A leucine on a short helix lay at the centre of this site on poly(A) polymerase from Eubacteriales, where both the VH and VL chains of an antibody Fv reached it. Nothing was tested at the bench, so all structures and effects on binding are computed predictions.

Target: MKVSNIKDIEKFFEVVDSCSGKVELVTGEGDRLNLKSKLSQYVSLANIFSGGEIPELEIVAYEKEDIDKLLSFMING

Starting Fv: VH: EVQLQESGPSLVKPSQTLSLTCSVTGDSIRGDQVSWIRKFPGNKLEYMGYILGNGNTLYHPSLKSRISITRDTSKNQHYLQLSSVTTEDTATYYCANVLLEYWGEGTLVTVSA VL: DIVLTQSPATLSVTPGDSVSLSCRASQSIGEVLHWYQQKSHESPRLLIKYADELESGIPSRFSGSGSGTDFTLSINSVETEDFGMYFCQQEDDPLVTFGGGTKLEIK

Backbone model:
């Protein structure tokens, strides 16, 4: 799913942490960051979320329950 | 497509500060975030720490009192300083991008009187 | 600290043998475990990421499996270029740790 304007980054990562399967963040350069890795979360915070503007990002999940959690966050958040 | 290369002295005396430079070429975005790793005689790897794009650092707890990782983004260079070295700090030192996908060639640093 | 225990410490085999290397984590790390090969006088080379994802350019005789605390690197029909050190590495915690390594050597 393509996402912009994530306003509550801390809550976003809490949702990711609750997912049972792989959750990837895909950059415009095609790089994939597996957000189940805490190191990758810290890398994404430092490079993607800390710049003040949040670019359009692609979030990919592979388990149906995880997709539903992420969609619910994006709708409610 | 990030290339990293370590440089610095190959011999350091005990109690001195070990200072190494990591020069990064290629993808400058990935080059802002570097990890330092060392391999001891006996083939044991130790993760030393990182610096992220926002300047945040993490250091191995056993090194925290002696280690400093810094960078100069205008030069695409990162620096490792390890103070008060002993012979137990003899190792091959590597820099790598923070996710450990691309590694430098490594540089052997010997600590000897 | 998350401790990774690799076994065996040394594995002596003949080219053509199939082998399995073990990595055990002190706590569950999901699938956030990577495998590296290091030959003499070379830098570590990433083989497998996230337990079972083969890195581009790595021969298909390498494979990985496991989740939680128990992980396995398998080499189907070892070739002469495969001898060297193998390390597992976790990044489920930002403080990265490595296993102690397994030396794969010719019998």
């Amino acid at each position: 799913m393509k996402v912009s304007n994530i306003k509550d980054i801390e809550k976003f990562f809490e949702v990711v942490d609750s997912c049972s399967g792989k959750v990837e963040l895909v950059t415009g350069e095609g790089d994939r960051l597996n957000l189940k890795s805490k190191l990758s979360q810290y890398v994404s915070l430092a490079n993607i979320f800390s710049g003040g503007e949040i670019p359009e990002l692609e979030i990919v999940a592979y388990e149906k329950e995880d997709i539903d959690k992420l969609l619910s966050f994006m709708i409610n958040g | 497509e990030v290339q990293l290369q370590e440089s610095g002295p190959s011999l350091v005396k005990p109690s001195q500060t070990l200072s190494l430079t990591c020069s990064v070429t290629g993808d400058s975005i990935r080059g802002d975030q570097v990890s330092w790793i060392r391999k001891f005689p006996g083939n044991k790897l130790e993760y030393m720490g990182y610096i992220l794009g926002n300047g945040n650092t993490l250091y191995h707890p056993s090194l925290k009192s002696r280690i400093s990782i810094t960078r100069d983004t205008s030069k695409n260079q990162h620096y490792l300083q390890l103070s008060s070295v002993t012979t137990e700090d003899t190792a091959t030192y590597y820099c790598a991008n923070v996710l450990l996908e691309y590694w430098g060639e490594g540089t052997l640093v010997t600590v000897s009187a | 600290d998350i401790v990774l225990t690799q076994s065996p410490a040394t594995l002596s085999v003949t080219p053509g043998d199939s082998v399995s290397l073990s990595c055990r984590a002190s706590q569950s790390i999901g699938e956030v475990l990577h495998w590296y090969q290091q030959k003499s006088h070379e830098s570590p080379r990433l083989l497998i990421k996230y337990a079972d994802e083969l890195e581009s350019g790595i021969p298909s005789r390498f494979s990985g499996s496991g989740s939680g605390t128990d992980f396995t690197l398998s080499i189907n029909s070892v070739e002469t270029e495969d001898f060297g050190m193998y390390f597992c590495q976790q990044e489920d915690d930002p403080l990265v740790t490595f296993g102690g390594g397994t030396k794969l050597e010719i019998k």

Residues are numbered sequentially along each chain, without an antibody scheme. The central leucine, target Leu39, met VH Tyr50, VH Leu99 and VL Glu91. VH covered the helix onward to target Asn47, while VL faced the preceding loop at target Lys36 and Ser37. This Fv was the first template, the best design so far, from which each mutant was made and against which it was judged.

## Mutant 1: VH L52F/VL Y50H

With VH L52F/VL Y50H, predicted binding was greatly reduced. VH Leu52 had rested on target Tyr42 and Ala46, and VL Tyr50 on target Asn34 and Ser37. The mutant could not be placed reliably, so crowding by phenylalanine and poorer coverage by histidine both remained possible causes.

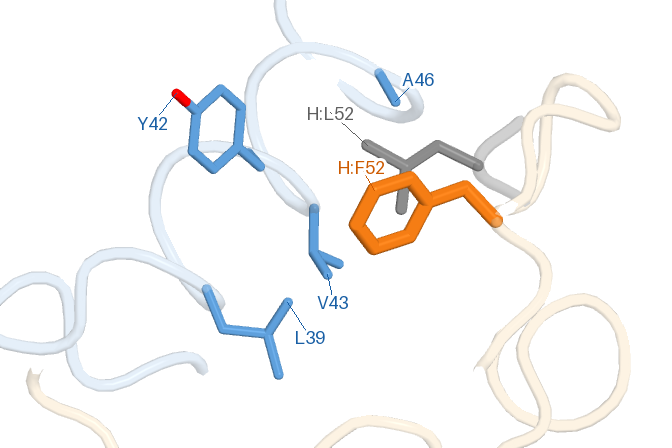
VH L52F, with the old side chain in gray, the new one in orange, and target Leu39, Tyr42, Val43 and Ala46 in blue. Throughout, dashed lines are the polar contacts of just the one model drawn; only those that persist from model to model count as bonds in the text.

## Mutant 2: VH Y50I

VH Y50I underperformed the template in silico. The tyrosine had lain against target Leu39, and no dependable arrangement emerged with isoleucine. A shorter, branched side chain probably could not replace the reach and flat face of a ring.

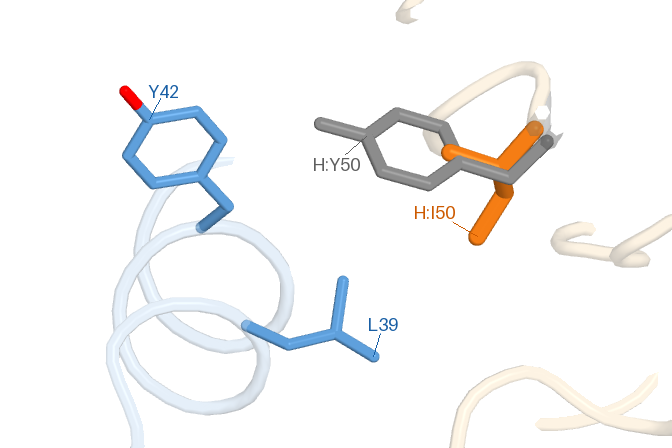
VH Y50I beside target Leu39 and Tyr42.

## Mutant 3: VH N54T

The modelled interface deteriorated with VH N54T. Asparagine and threonine both sat against target Ala46, so the contacts did not explain the loss.

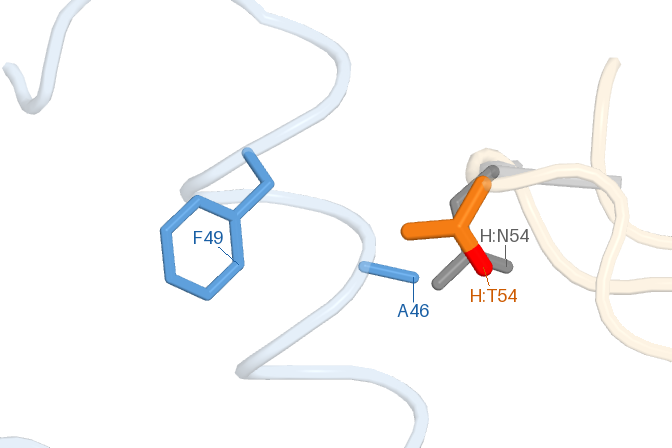
VH N54T with target Ala46 and Phe49.

## Mutant 4: VH R30K/G53D

VH R30K/G53D left predicted binding essentially unchanged. VH Arg30 had formed a salt bridge with target Asp31, which lysine only grazed. Meanwhile VH Asp53 leaned on target Ala46 and hydrogen-bonded to Asn47, both scarcely reached by glycine. Gain and loss may have cancelled, and the template was kept.

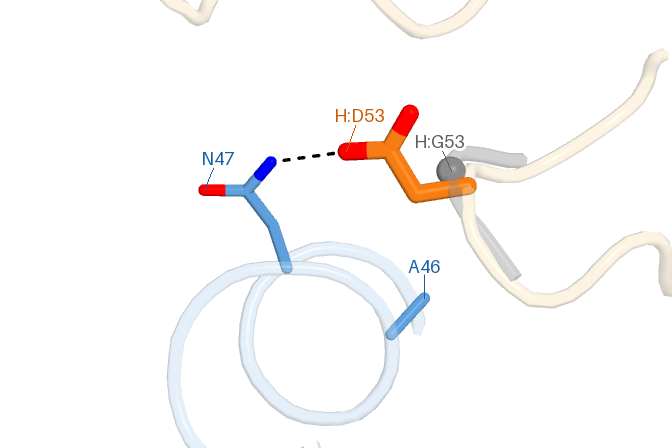
VH G53D next to target Ala46 and Asn47.

## Mutant 5: VH R30K/VL E91K

VH R30K/VL E91K underperformed badly in silico and gave no trustworthy complex. VL Glu91 had hydrogen-bonded to target Ser37 through backbone and side chain while touching Leu39. Since VH R30K had been tolerated in mutant 4, albeit with another partner, suspicion fell on the charge reversal in VL: a lysine side chain cannot accept a hydrogen bond as a carboxylate does.

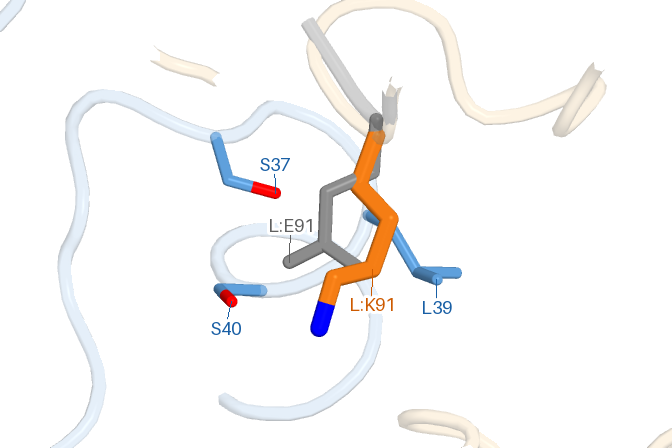
VL E91K with target Ser37, Leu39 and Ser40.

## Mutant 6: VL V32H/E91L

After VL V32H/E91L, the modelled interface deteriorated sharply, leaving the binding geometry uncertain. VL Val32 had fitted against target Lys36 and Ser37, where histidine may have been too bulky. Leucine at VL 91 also removed the carboxylate that had engaged target Ser37. Either substitution could have been responsible.

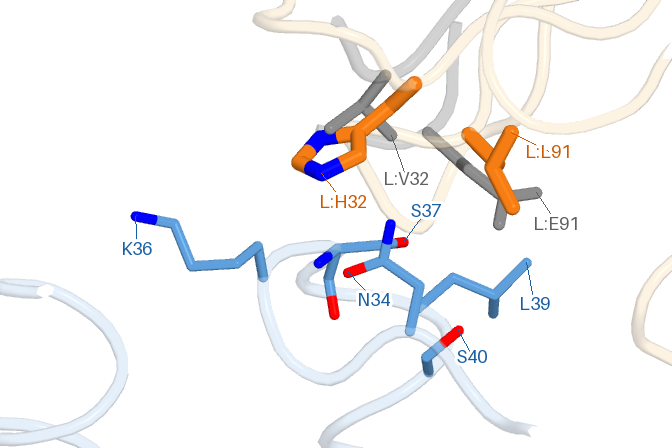
VL V32H/E91L among target Asn34, Lys36, Ser37, Leu39 and Ser40.

## Mutant 7: VH R30E

VH R30E performed about as well as the template in silico and was not retained. Glutamate gave up the salt bridge to target Asp31 without finding a lasting partner, and VH Leu99 slipped off target Val43. Tolerance of a full charge reversal suggested that the bridge contributed little, as is common for ion pairs exposed to water.

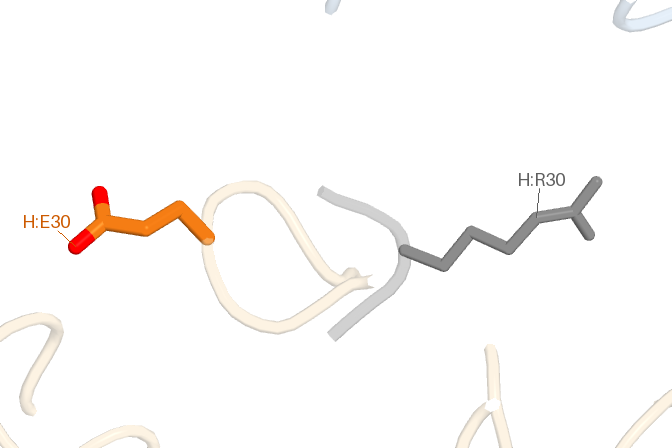
VH R30E, with the old binder laid onto the new pose and no target residue near enough to draw.

## Mutant 8: VL D92E/P94I

Predicted binding hardly moved with VL D92E/P94I, and the template stayed. Either acid at VL 92 merely brushed target Lys36 and Lys38. VL Ile94 preserved the proline's contact with target Tyr42 but lost that with Lys38, at no evident net cost.

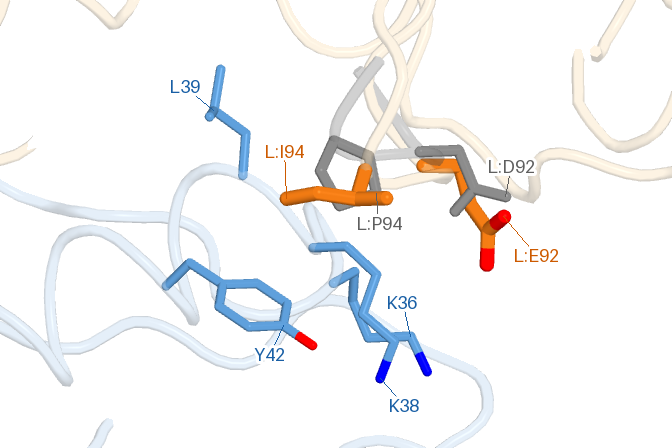
VL D92E/P94I near target Lys36, Lys38, Leu39 and Tyr42.

## Mutant 9: VH L52I/V98N

VH L52I/V98N reduced predicted binding severely, and no credible placement was found. Isoleucine branches closer to the backbone than leucine, which may have spoiled the fit on target Tyr42 and Ala46. Asparagine brought a polar amide to where VH Val98 had skimmed the hydrophobic target residues Leu39 and Val43. The two effects could not be separated.

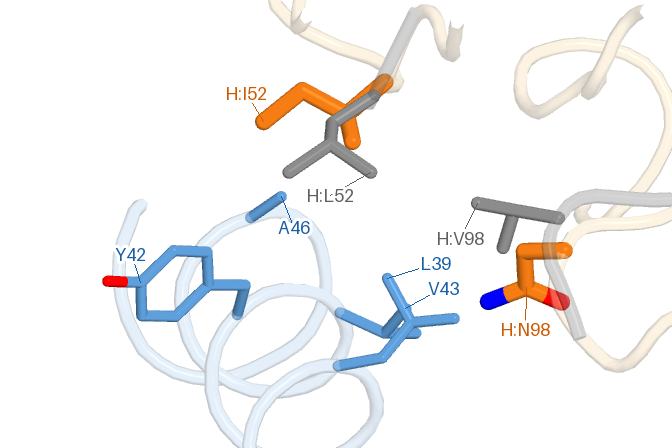
VH L52I/V98N laid onto the earlier design's pose, with target Leu39, Tyr42, Val43 and Ala46.

## Mutant 10: VH Q33P

VH Q33P underperformed by a wide margin in silico. The glutamine had hydrogen-bonded to target Asn47, whereas the mutant's position on the target was unresolved. Proline both removes the side-chain amide and constrains the backbone, so the cause could have been the missing bond or a distorted CDR-H1.

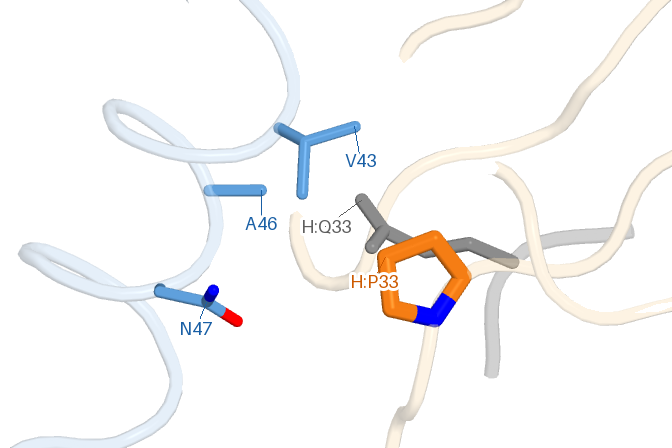
VH Q33P facing target Val43, Ala46 and Asn47.

## Mutant 11: VL E91D

VL E91D improved predicted binding and became the template. Aspartate kept the hydrogen bonding to target Ser37 and the packing against Leu39, and added a backbone-to-backbone hydrogen bond with that leucine. Being one methylene shorter, it probably let CDR-L3 draw closer while offering the same carboxylate.

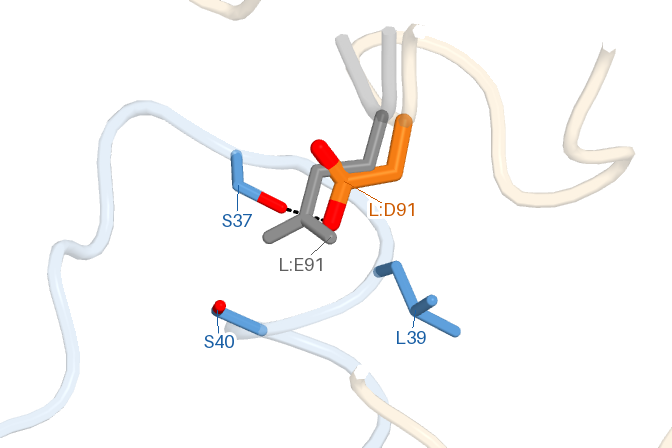
VL E91D beside target Ser37, Leu39 and Ser40.

## Mutant 12: VH V98I/VL V32G

With VH V98I/VL V32G, the modelled interface deteriorated steeply. VH Ile98 pressed on target Leu39 and Val43 more fully than valine had, and VL Glu53 gained a hydrogen bond to target Asn34. However, VL Gly32 nearly lost touch with target Lys36 and Ser37. Packing also vanished between VH Leu52 and target Tyr42, VH Asn54 and target Ala46, and VL Tyr50 and target Ser37. The local gains had apparently come with a poorer fit across both chains.

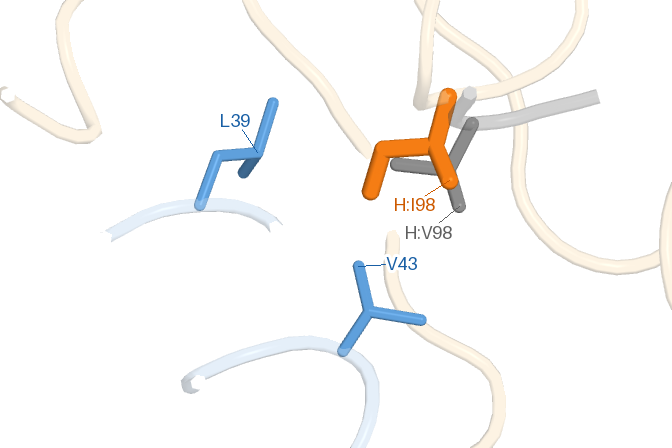
VH V98I with target Leu39 and Val43.

## Mutant 13: VH N54D/VL D92Y

VH N54D/VL D92Y outperformed the template in silico, and both substitutions were carried forward. VH Asp54 stayed against target Ala46. VL Tyr92 formed a backbone-to-backbone hydrogen bond with target Lys38, which the aspartate had only brushed, although VL Tyr50 came away from target Ser37. Because the new bond involved main-chain atoms, the tyrosine may have acted by repositioning its loop, but neither substitution was tested alone.

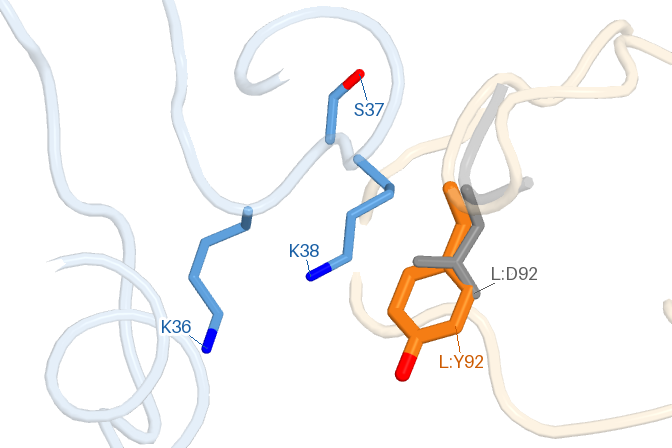
VL D92Y alongside target Lys36, Ser37 and Lys38.

## Mutant 14: VH Y50F/VL D93S

VH Y50F/VL D93S left predicted binding about level and was not adopted. VH Phe50 reached target Tyr42 as well as Leu39, while VL Ser93 grazed target Lys38 where aspartate had lacked a stable partner. VH Leu58, VH Leu99 and VL Tyr50 gained packing on target Tyr42, Val43 and Ser37, respectively. In exchange, CDR-L3 lost backbone hydrogen bonds to target Ser37 and Lys38, and VL Pro94 left target Tyr42. These shifts seemed to offset one another.

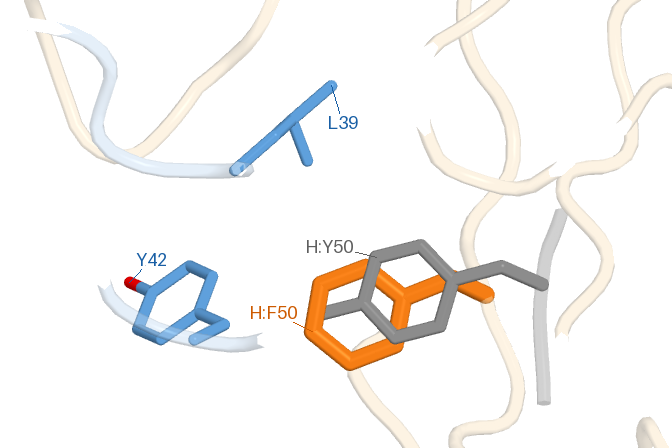
VH Y50F next to target Leu39 and Tyr42.

## Mutant 15: VL Y92E

Predicted binding was reduced by VL Y92E. The backbone bond with target Lys38 faded to a glancing contact, and VH Gln33 lost its hydrogen bond to target Asn47. New contacts from VH Leu99 to target Val43, and from VL Tyr50 to target Ser37 and Ser40, evidently did not compensate. Despite the nearby target lysines, tyrosine suited this position better than glutamate, hinting that it had also contributed in mutant 13.

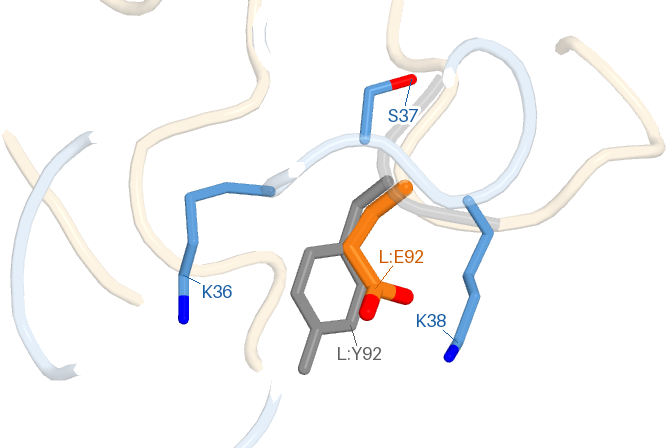
VL Y92E with target Lys36, Ser37 and Lys38.

## Mutant 16: VH Y50F/VL P94D

The modelled interface improved with VH Y50F/VL P94D, which became the template. VH Phe50 again spanned target Leu39 and Tyr42. VL Asp94 traded the proline's packing on target Lys38 and Tyr42 for a hydrogen bond to Tyr42, whose hydroxyl is a natural partner for a carboxylate. VH Val98, Leu99 and Leu100 settled onto target Val43, Ser40 and Leu39, respectively. The VH Arg30 salt bridge was lost, as were the backbone bonds from VL Asp91 to target Ser37 and from VL Tyr92 to target Lys38. Comparison with mutant 14 pointed toward VL Asp94, though it may have needed the phenylalanine.

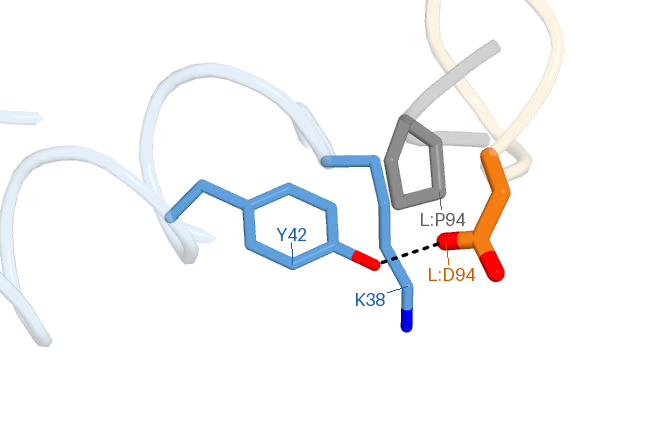
VL P94D with target Lys38 and Tyr42, the old binder laid onto the new pose.

## Mutant 17: VL V32Q

VL V32Q underperformed markedly in silico. Glutamine still touched target Lys36 and gained a hydrogen bond to Asn34, but it gave up the valine's contact with Ser37, and VH Leu99 parted from target Ser40. A compact nonpolar side chain probably fitted this spot best, consistent with the poor showing of the double mutants carrying histidine or glycine there.

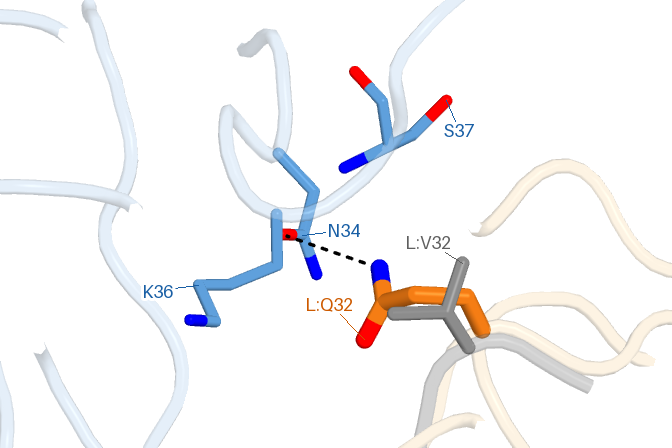
VL V32Q near target Asn34, Lys36 and Ser37.

## The final design and what the predictions favored

The best design was mutant 16, which carried VH Y50F/N54D and VL E91D/D92Y/P94D. It far outperformed the starting Fv in silico, although its interface was predicted with only moderate confidence.

Final Fv: VH: EVQLQESGPSLVKPSQTLSLTCSVTGDSIRGDQVSWIRKFPGNKLEYMGFILGDGNTLYHPSLKSRISITRDTSKNQHYLQLSSVTTEDTATYYCANVLLEYWGEGTLVTVSA VL: DIVLTQSPATLSVTPGDSVSLSCRASQSIGEVLHWYQQKSHESPRLLIKYADELESGIPSRFSGSGSGTDFTLSINSVETEDFGMYFCQQDYDDLVTFGGGTKLEIK

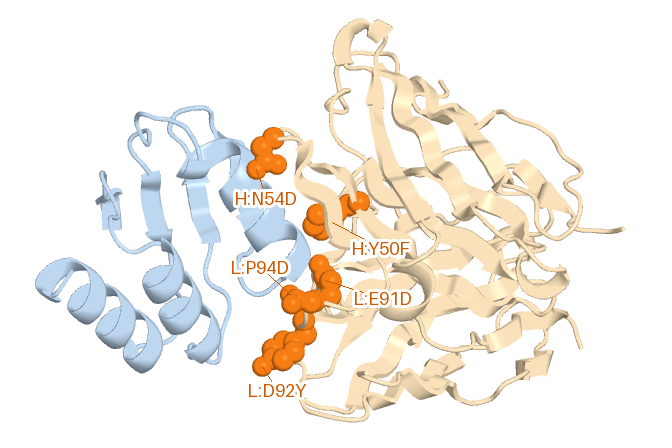
The whole final complex, with the target in pale blue, the binder in pale orange and the side chains that differ from the start as orange spheres.

Along the target helix, the predictions favored a hydrophobic cover over Leu39, Tyr42, Val43 and Ala46, supplied by an aromatic ring at VH 50, leucine at VH 52 and the aliphatic residues at VH 98 to 100. Polar partners bordered it, with VH Gln33 bonding to target Asn47 and VL Asp94 to target Tyr42. Around target Ser37 and Lys38, they favored a short carboxylate at VL 91, valine at VL 32 and tyrosine over glutamate at VL 92. The salt bridge to target Asp31 appeared dispensable.

The single substitutions to avoid, by these predictions, were proline at VH 33, isoleucine at VH 50, threonine at VH 54 and glutamine at VL 32. Double mutants also argued, less directly, against removing the acid at VL 91 or reshaping VH Leu52. Overall, the modelled site favored a close fit of both chains around target Ser37 and Leu39 over any added contact that disturbed it.